Substitutions in a minibinder against a PDDEXK nuclease domain-containing protein

The target was a PDDEXK nuclease domain-containing protein from Actinomycetes.

Target sequence: MDSDASERELEERLTLRVVETLRELGSGFSFVGRQVHFEVDGDDFYVDLLFFNWQQVRFVVVELKTTKFDPRDAGQLGFYVALVDEQMRIPELHASTVGILLVADKNETVVKYSLAGSKQPVAVSRYELSPADQAALPAEEALTRIAIDVAEND

Starting binder sequence: MISIDDRELLREALRLAFQAAREAAERGENGFVLVKVFSDGEIRAYIYTPEELRELAREYLRERRRQ

This is the structural model for those sequences.
């Protein structure tokens, strides 16, 4: 067994979570399908996750990555968005298709501090950690936070 | 470590993604939404045009070559 097999298994689990989660959000999402097939010049392509949002009246392509961001991932998603826009979207009825790439690199804390941050985010949120998740933080980070809290209260 | 397959973390990340997509639509931009989930629980959403994505890829490759 190698790391590629484990990564594929994790990505499949995340895929099922995305479908389940979007259904529960109740914000107008309909799941269209997984591995949605397109043919271009005799070649076959499969879009991993496809949704239709009836509130915004558009298709939404979702791709999940649990590894470091690769520019080819962005190109692939852009190509899939174009496929949906050209072969499924009805321009008189539907707004433009949107692509979402969700990236979770386990080492993203380092990348966050070391990236040249020329692009400003349009939205920032922080998921509050449960007590169990807080206990899973590296002890070094937990101790640093405690020390800061103590110093500031003196 | 926080894992992205945590149900509530994934829910917040997707909420942020659709907030960003709605903002792009209001500006009349057709874009690509990138959502990054960090190990400390921070979630950031970015809107990229196709050209911005190409520049990000070029910059990424330049950084690798310097190493």
């Amino acid at each position: 067994m190698d790391s590629d097999a484990s990564e594929r298994e994790l990505e499949e689990r995340l895929t099922l979570r995305v479908v389940e989660t979007l259904r529960e959000l109740g914000s107008g999402f309909s799941f269209v399908g997984r591995q949605v097939h397109f043919e271009v010049d005799g070649d076959d392509f499969y879009v991993d996750l496809l949704f239709f949002n009836w509130q915004q009246v558009r298709f939404v392509v979702v791709e999940l990555k649990t590894t470091k961001f690769d520019p080819r991932d962005a190109g692939q998603l852009g190509f899939y968005v174009a496929l949906v826009d050209e072969q499924m979207r009805i321009p008189e009825l539907h707004a433009s298709t949107v692509g979402i790439l969700l990236v979770a690199d386990k080492n993203e804390t380092v990348v966050k501090y070391s990236l040249a941050g020329s692009k400003q985010p349009v939205a920032v949120s922080r998921y509050e950690l449960s007590p169990a998740d807080q206990a899973a933080l590296p002890a070094e980070e937990a101790l640093t936070r405690i020390a800061i809290d103590v110093a500031e209260n003196d | 470590m926080i894992s992205i397959d945590d149900r509530e973390l994934l829910r917040e990340a997707l909420r942020l993604a659709f907030q960003a997509a709605r903002e792009a639509a209001e500006r009349g931009e057709n874009g690509f939404v990138l959502v990054k989930v960090f190990s400390d629980g921070e979630i950031r959403a970015y809107i990229y045009t196709p050209e911005e994505l190409r520049e990000l890829a070029r910059e990424y490759l330049r950084e690798r070559r310097r190493q």

All structures and binding outcomes here were predicted by computation, not measured.

Trial 1 introduced F18W+N30D+Y60F into the binder. F18, in helix 1, had rested against target L22, F29 and I100, loop residue N30 had hydrogen-bonded to target S96, and Y60, in helix 2, had grazed target F69 and P71. Compared with the start, the combination produced tighter predicted binding and became the running best. W18 lay against target F29, N53, Q56 and V60, D30 added a salt bridge to target R58, and F60 settled on target G75, Q76 and F79. Better aromatic packing and charge pairing could both have helped, but no substitution was isolated.

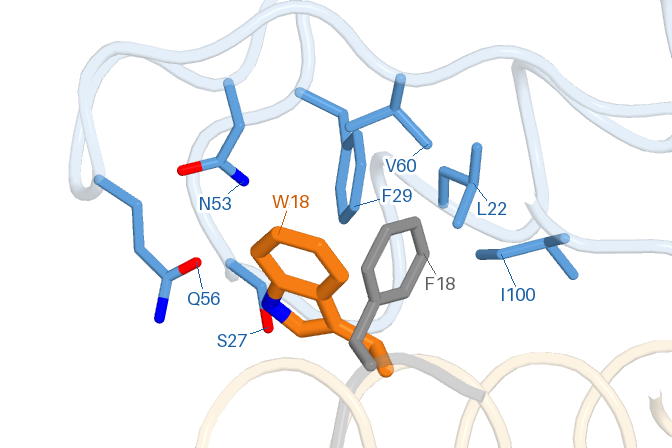
F18W, with the old side chain gray, the new one orange and target residues including F29, N53, Q56 and V60 blue. Here and below, any dashes link polar atoms that lie close in one sampled model; a bond that most other predictions lack is treated as absent in the text.

Trial 2 made L14I in helix 1, where leucine had touched target V18, T21, L22 and L102. In the predictions, the mutant looked like a step backward. Isoleucine exchanged target L102 for L25, and binder D30 lost its salt bridge. Branching nearer the backbone probably suited this hydrophobic patch less well.

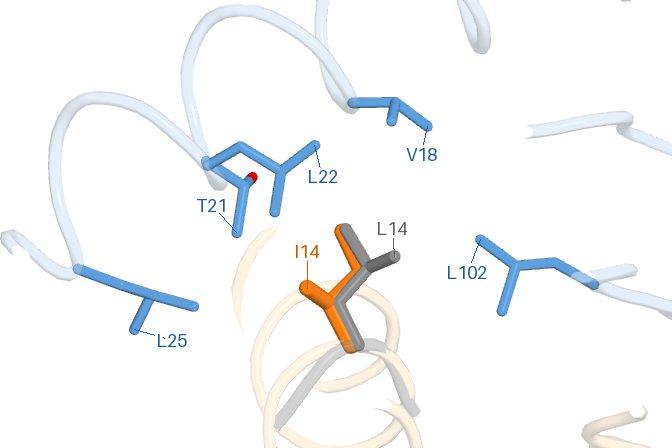
L14I among target V18, T21, L22, L25 and L102.

Trial 3 combined A20G+I43V+L53I. A20 in helix 1 had brushed target V122, I43 in strand 2 had paired its backbone with target S125, and L53 in helix 2 had covered target G78. With these in place, modelled binding was weaker than for the running best. V43 and I53 preserved their contacts, while G20 made no lasting one and the binder's D30 salt bridge disappeared. Glycine may have loosened the helix, though the contacts singled out no cause.

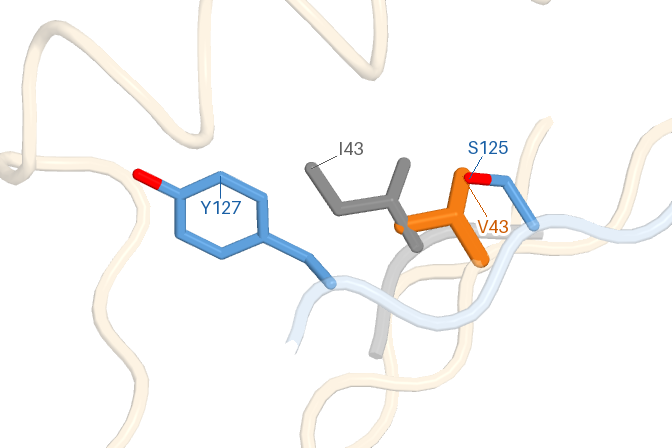
I43V beside target S125 and Y127.

Trial 4 tested E8F+L9V+A45E+L53A. E8 and L9 in helix 1 had leaned on target Y127, A45 in strand 2 had backbone hydrogen bonds to target V122 and A123, and L53 had met target G78. The computed call was weakened binding. The binder shifted, F8 and V9 left target Y127, E45 kept only its bond to target A123, and A53 scarcely reached target G78. Losses spread over both helices and the strand probably added up.

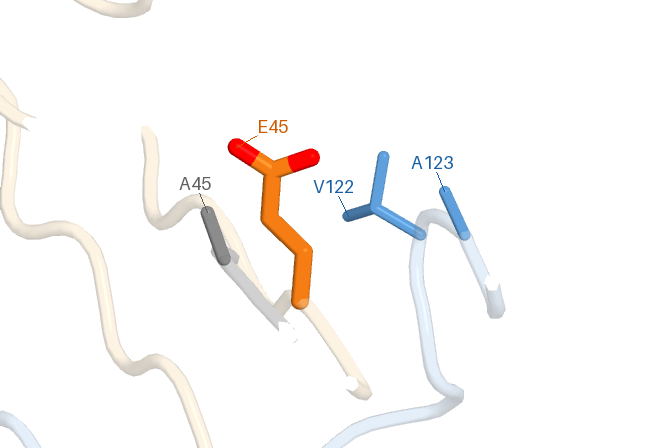
A45E beside target V122 and A123.

Trial 5 made R15M+V35S+E42N. R15 in helix 1 had touched target L25, and E42 in strand 2 target V124. V35 in strand 1 had contacted target L102 while bonding to the backbone of L101 and V103. The set was predicted to make the binder inferior to the running best. M15 held its contact, but S35 and N42 only skimmed the target as the binder moved. Backbone pairing was lost at binder positions 35 and 37, suggesting that strand 1 had partly peeled away.

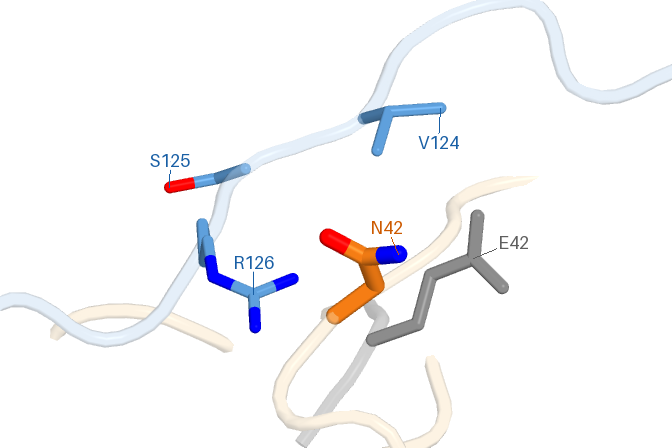
E42N near target V124, S125 and R126.

Trial 6 made L10I in helix 1, where leucine had lain against target R17 and V18. Compared with the running best, it produced looser predicted binding. I10 found no stable contact, so the isomer's shape presumably fitted poorly in this background.

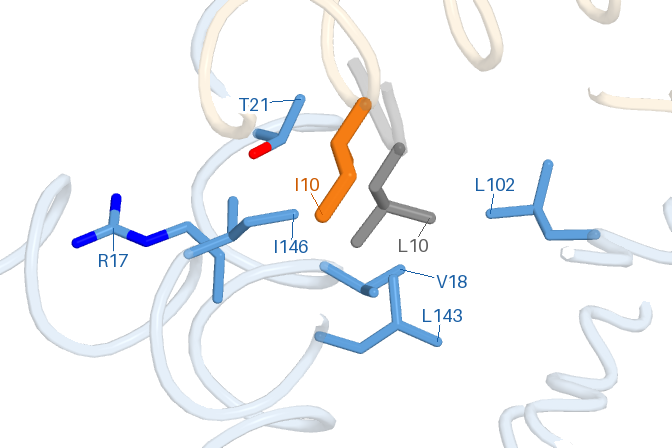
L10I with target R17, V18, T21 and L102.

Trial 7 combined L14I+F32Y+Y46G+I47E. L14 had occupied its hydrophobic patch, and F32 in strand 1 had touched target V81 and G99. In strand 2, Y46 had covered target K119, Q120 and P121, while I47 had met target V122 and hydrogen-bonded through its backbone to K119. The modelled mutant looked like a large step backward and could not be placed reliably. Removing a ring and introducing charge at a nonpolar contact were plausible causes.

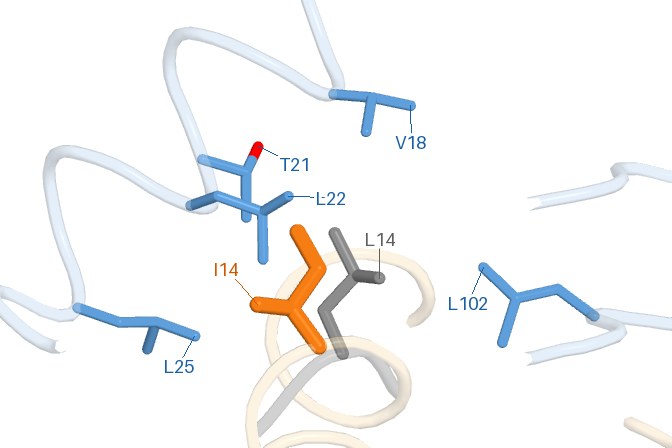
L14I, laid onto the earlier design's pose, near target V18, T21 and L22.

Trial 8 made A20L, at the helix 1 alanine that had only just reached target V122. With leucine in place, predicted binding was stronger, and this became the running best. L20 rested properly against target V122, while several contacts elsewhere came and went. The longer side chain probably buried more nonpolar surface.

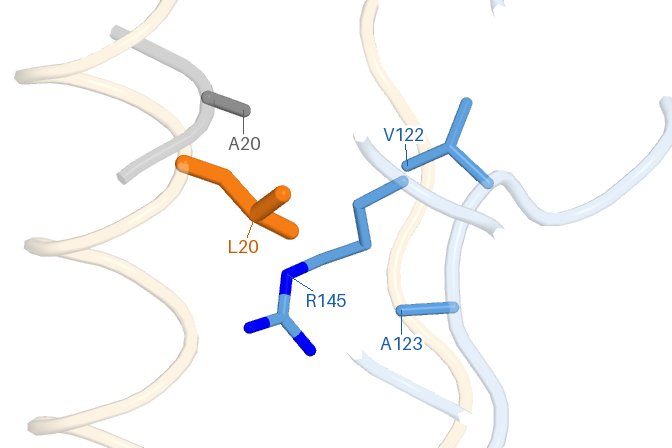
A20L beside target V122, A123 and R145.

Trial 9 made R44H in strand 2, where arginine had touched target V124 and the similarly charged K112. The computed call was essentially unchanged binding, and the substitution was not kept. Histidine retained only target V124, so relief of repulsion may have been offset by lost packing.

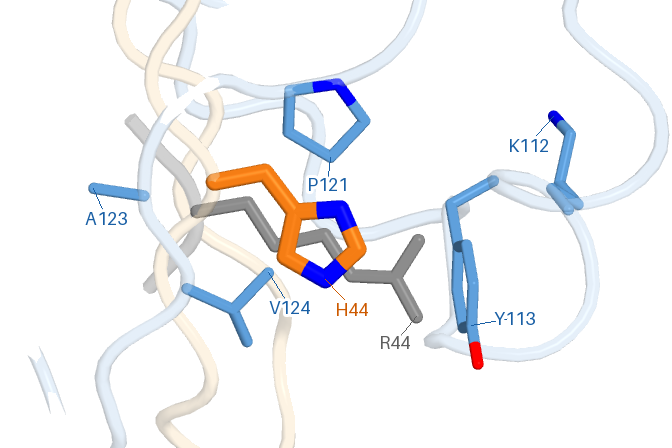
R44H near target K112, Y113 and V124.

Trial 10 tested D6E+L14R+K36R+A45S. Loop residue D6 had brushed target R17 and Y127, L14 had sat on target V18, T21 and L22, K36 in strand 1 had touched target F69, and A45 had paired with target V122 and A123. The set was expected to leave the binder far inferior to the running best. No trustworthy arrangement emerged. Arginine in the hydrophobic site at binder position 14 was a natural suspect, but was never tested alone.

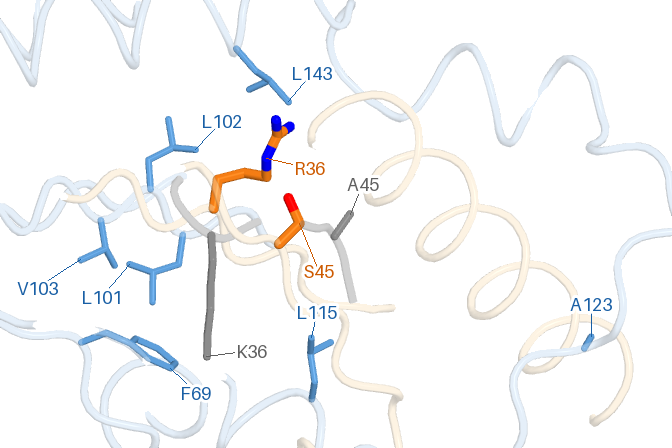
K36R+A45S with target F69, L101, V103 and A123.

Trial 11 made L20F, replacing the helix 1 leucine that had contacted target V122. Against the running best, it produced looser modelled binding. Phenylalanine reached both target V122 and A123, but binder L16 lost its hold on A123. The ring may have crowded its neighbour, with leucine a better size here than either alanine or phenylalanine.

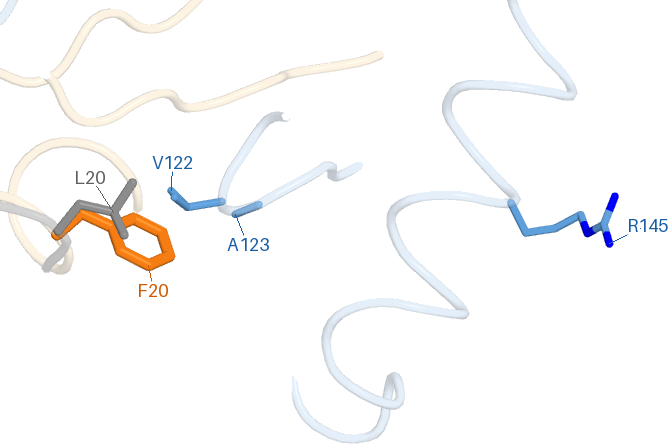
L20F beside target V122, A123 and R145.

Trial 12 made L34A in strand 1, where leucine had nestled among target F69, L101 and V103. The prediction looked like a setback. Alanine reached only target L101, and binder D40 and E42 lost their salt bridges to target K112. A methyl group was probably too small to fill this hydrophobic cluster.

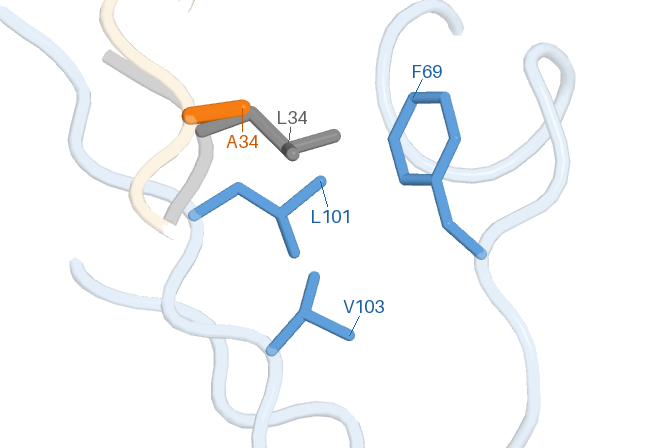
L34A among target F69, L101 and V103.

Trial 13 made I43S in strand 2, where the backbone had bonded to target S125. With serine in place, predicted binding was far weaker, and the binder's position became uncertain. A backbone bond did not explain this, since serine can make it too. Valine had preserved it in trial 3, so a branched, nonpolar side chain perhaps stabilised the strand.

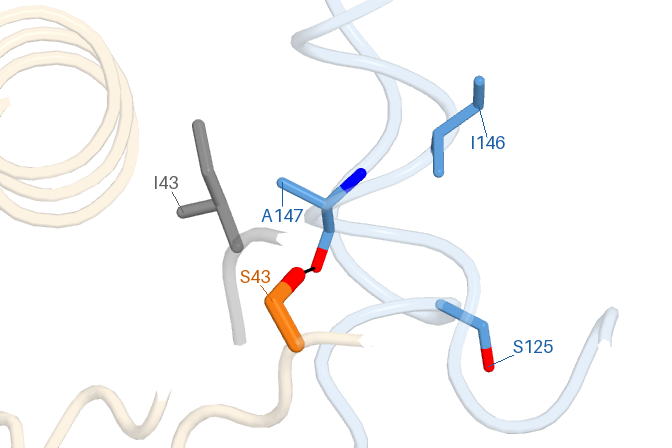
I43S with target S125, I146 and A147.

Trial 14 combined S3R+R7P+L10I+R44S. S3, in the opening loop, had lacked a regular partner, R7 at the start of helix 1 had sat near target R17, L10 had touched target R17 and V18, and R44 had met target K112 and V124. The computed call was improved binding, and the whole set was carried forward. P7 lay against target R17, I10 engaged target L14, R17 and L102, and S44 made only glancing contacts. Removing repulsion from target R17 and K112 may have helped, although binder R3 now approached target R13. L10I had fared worse alone, so its new context either accommodated it or outweighed its cost.

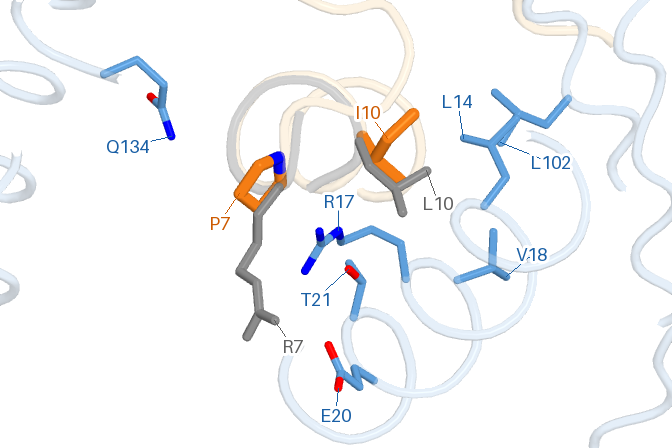
R7P+L10I with target L14, R17, V18 and L102.

Trial 15 tested L14I+A24P+G31S. L14 had touched target V18, T21 and L22, A24 late in helix 1 had made no persistent contact, and G31 in strand 1 had paired with target G99. In the predictions, this looked like a large step backward. I14 kept its partners and P24 gained none, but S31 lost the backbone bond. That loss and a helix-distorting proline may have compounded the earlier cost of L14I.

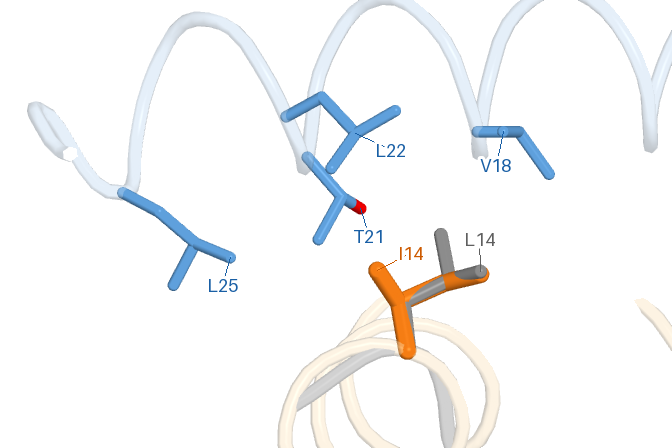
L14I among target V18, T21, L22 and L25.

Trial 16 made A17I+R22Y+G31W. In helix 1, A17 had touched target I100 and R22 target Q56, while G31 had bonded to target G99. With these in place, expected binding was far weaker than for the running best. No dependable complex was obtained, so crowding where alanine and glycine had been remained only an inference.

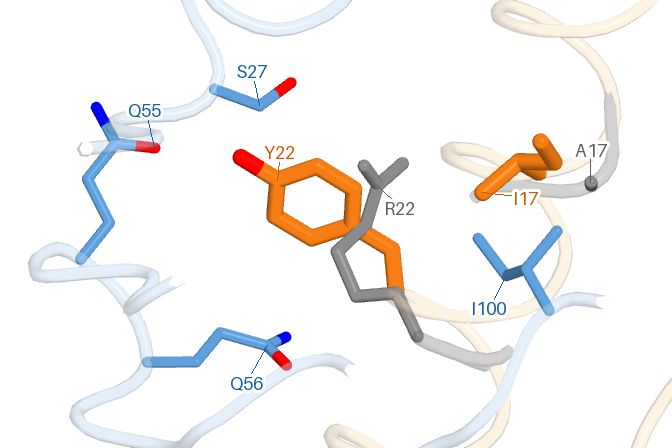
A17I+R22Y, laid onto the earlier design's pose, near target S27, Q55, Q56 and I100.

The overall best came from trial 14. It carried S3R+R7P+L10I+F18W+A20L+N30D+R44S+Y60F and was predicted to bind far better than the start, with a confidently modelled interface.

Final binder sequence: MIRIDDPELIREALRLAWQLAREAAERGEDGFVLVKVFSDGEISAYIYTPEELRELAREFLRERRRQ

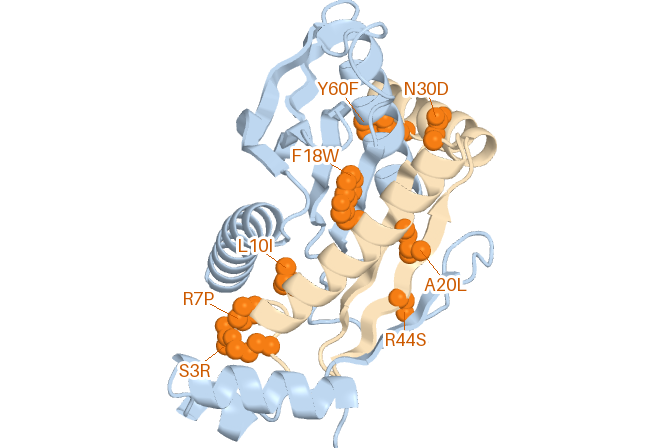
The final complex, with the target pale blue, the binder pale orange and side chains differing from the start as orange spheres.

The predictions favored a binder that paired backbones with the target's strands: binder positions 31, 33, 35 and 37 along target G99 to V103, and binder 41, 43 and 45 along target V122 to Y127. Around that frame they favored closely fitted nonpolar side chains, most clearly leucine at binder 14, 20 and 34 and isoleucine at 43, although L20 showed no steady target contact in the final complex. Aromatic W18 and F60, small A17 and G31, and uncharged residues at binder 7 and 44 were favored only within combinations. Binder D40 and E42 supplied acidic partners for target K112 and R126. The changes to avoid were isoleucine at binder 14, a large ring at 20, truncation at 34 and a small polar residue at 43, and, less certainly, charge on hydrophobic patches, bulk at 17 or 31, and proline late in helix 1.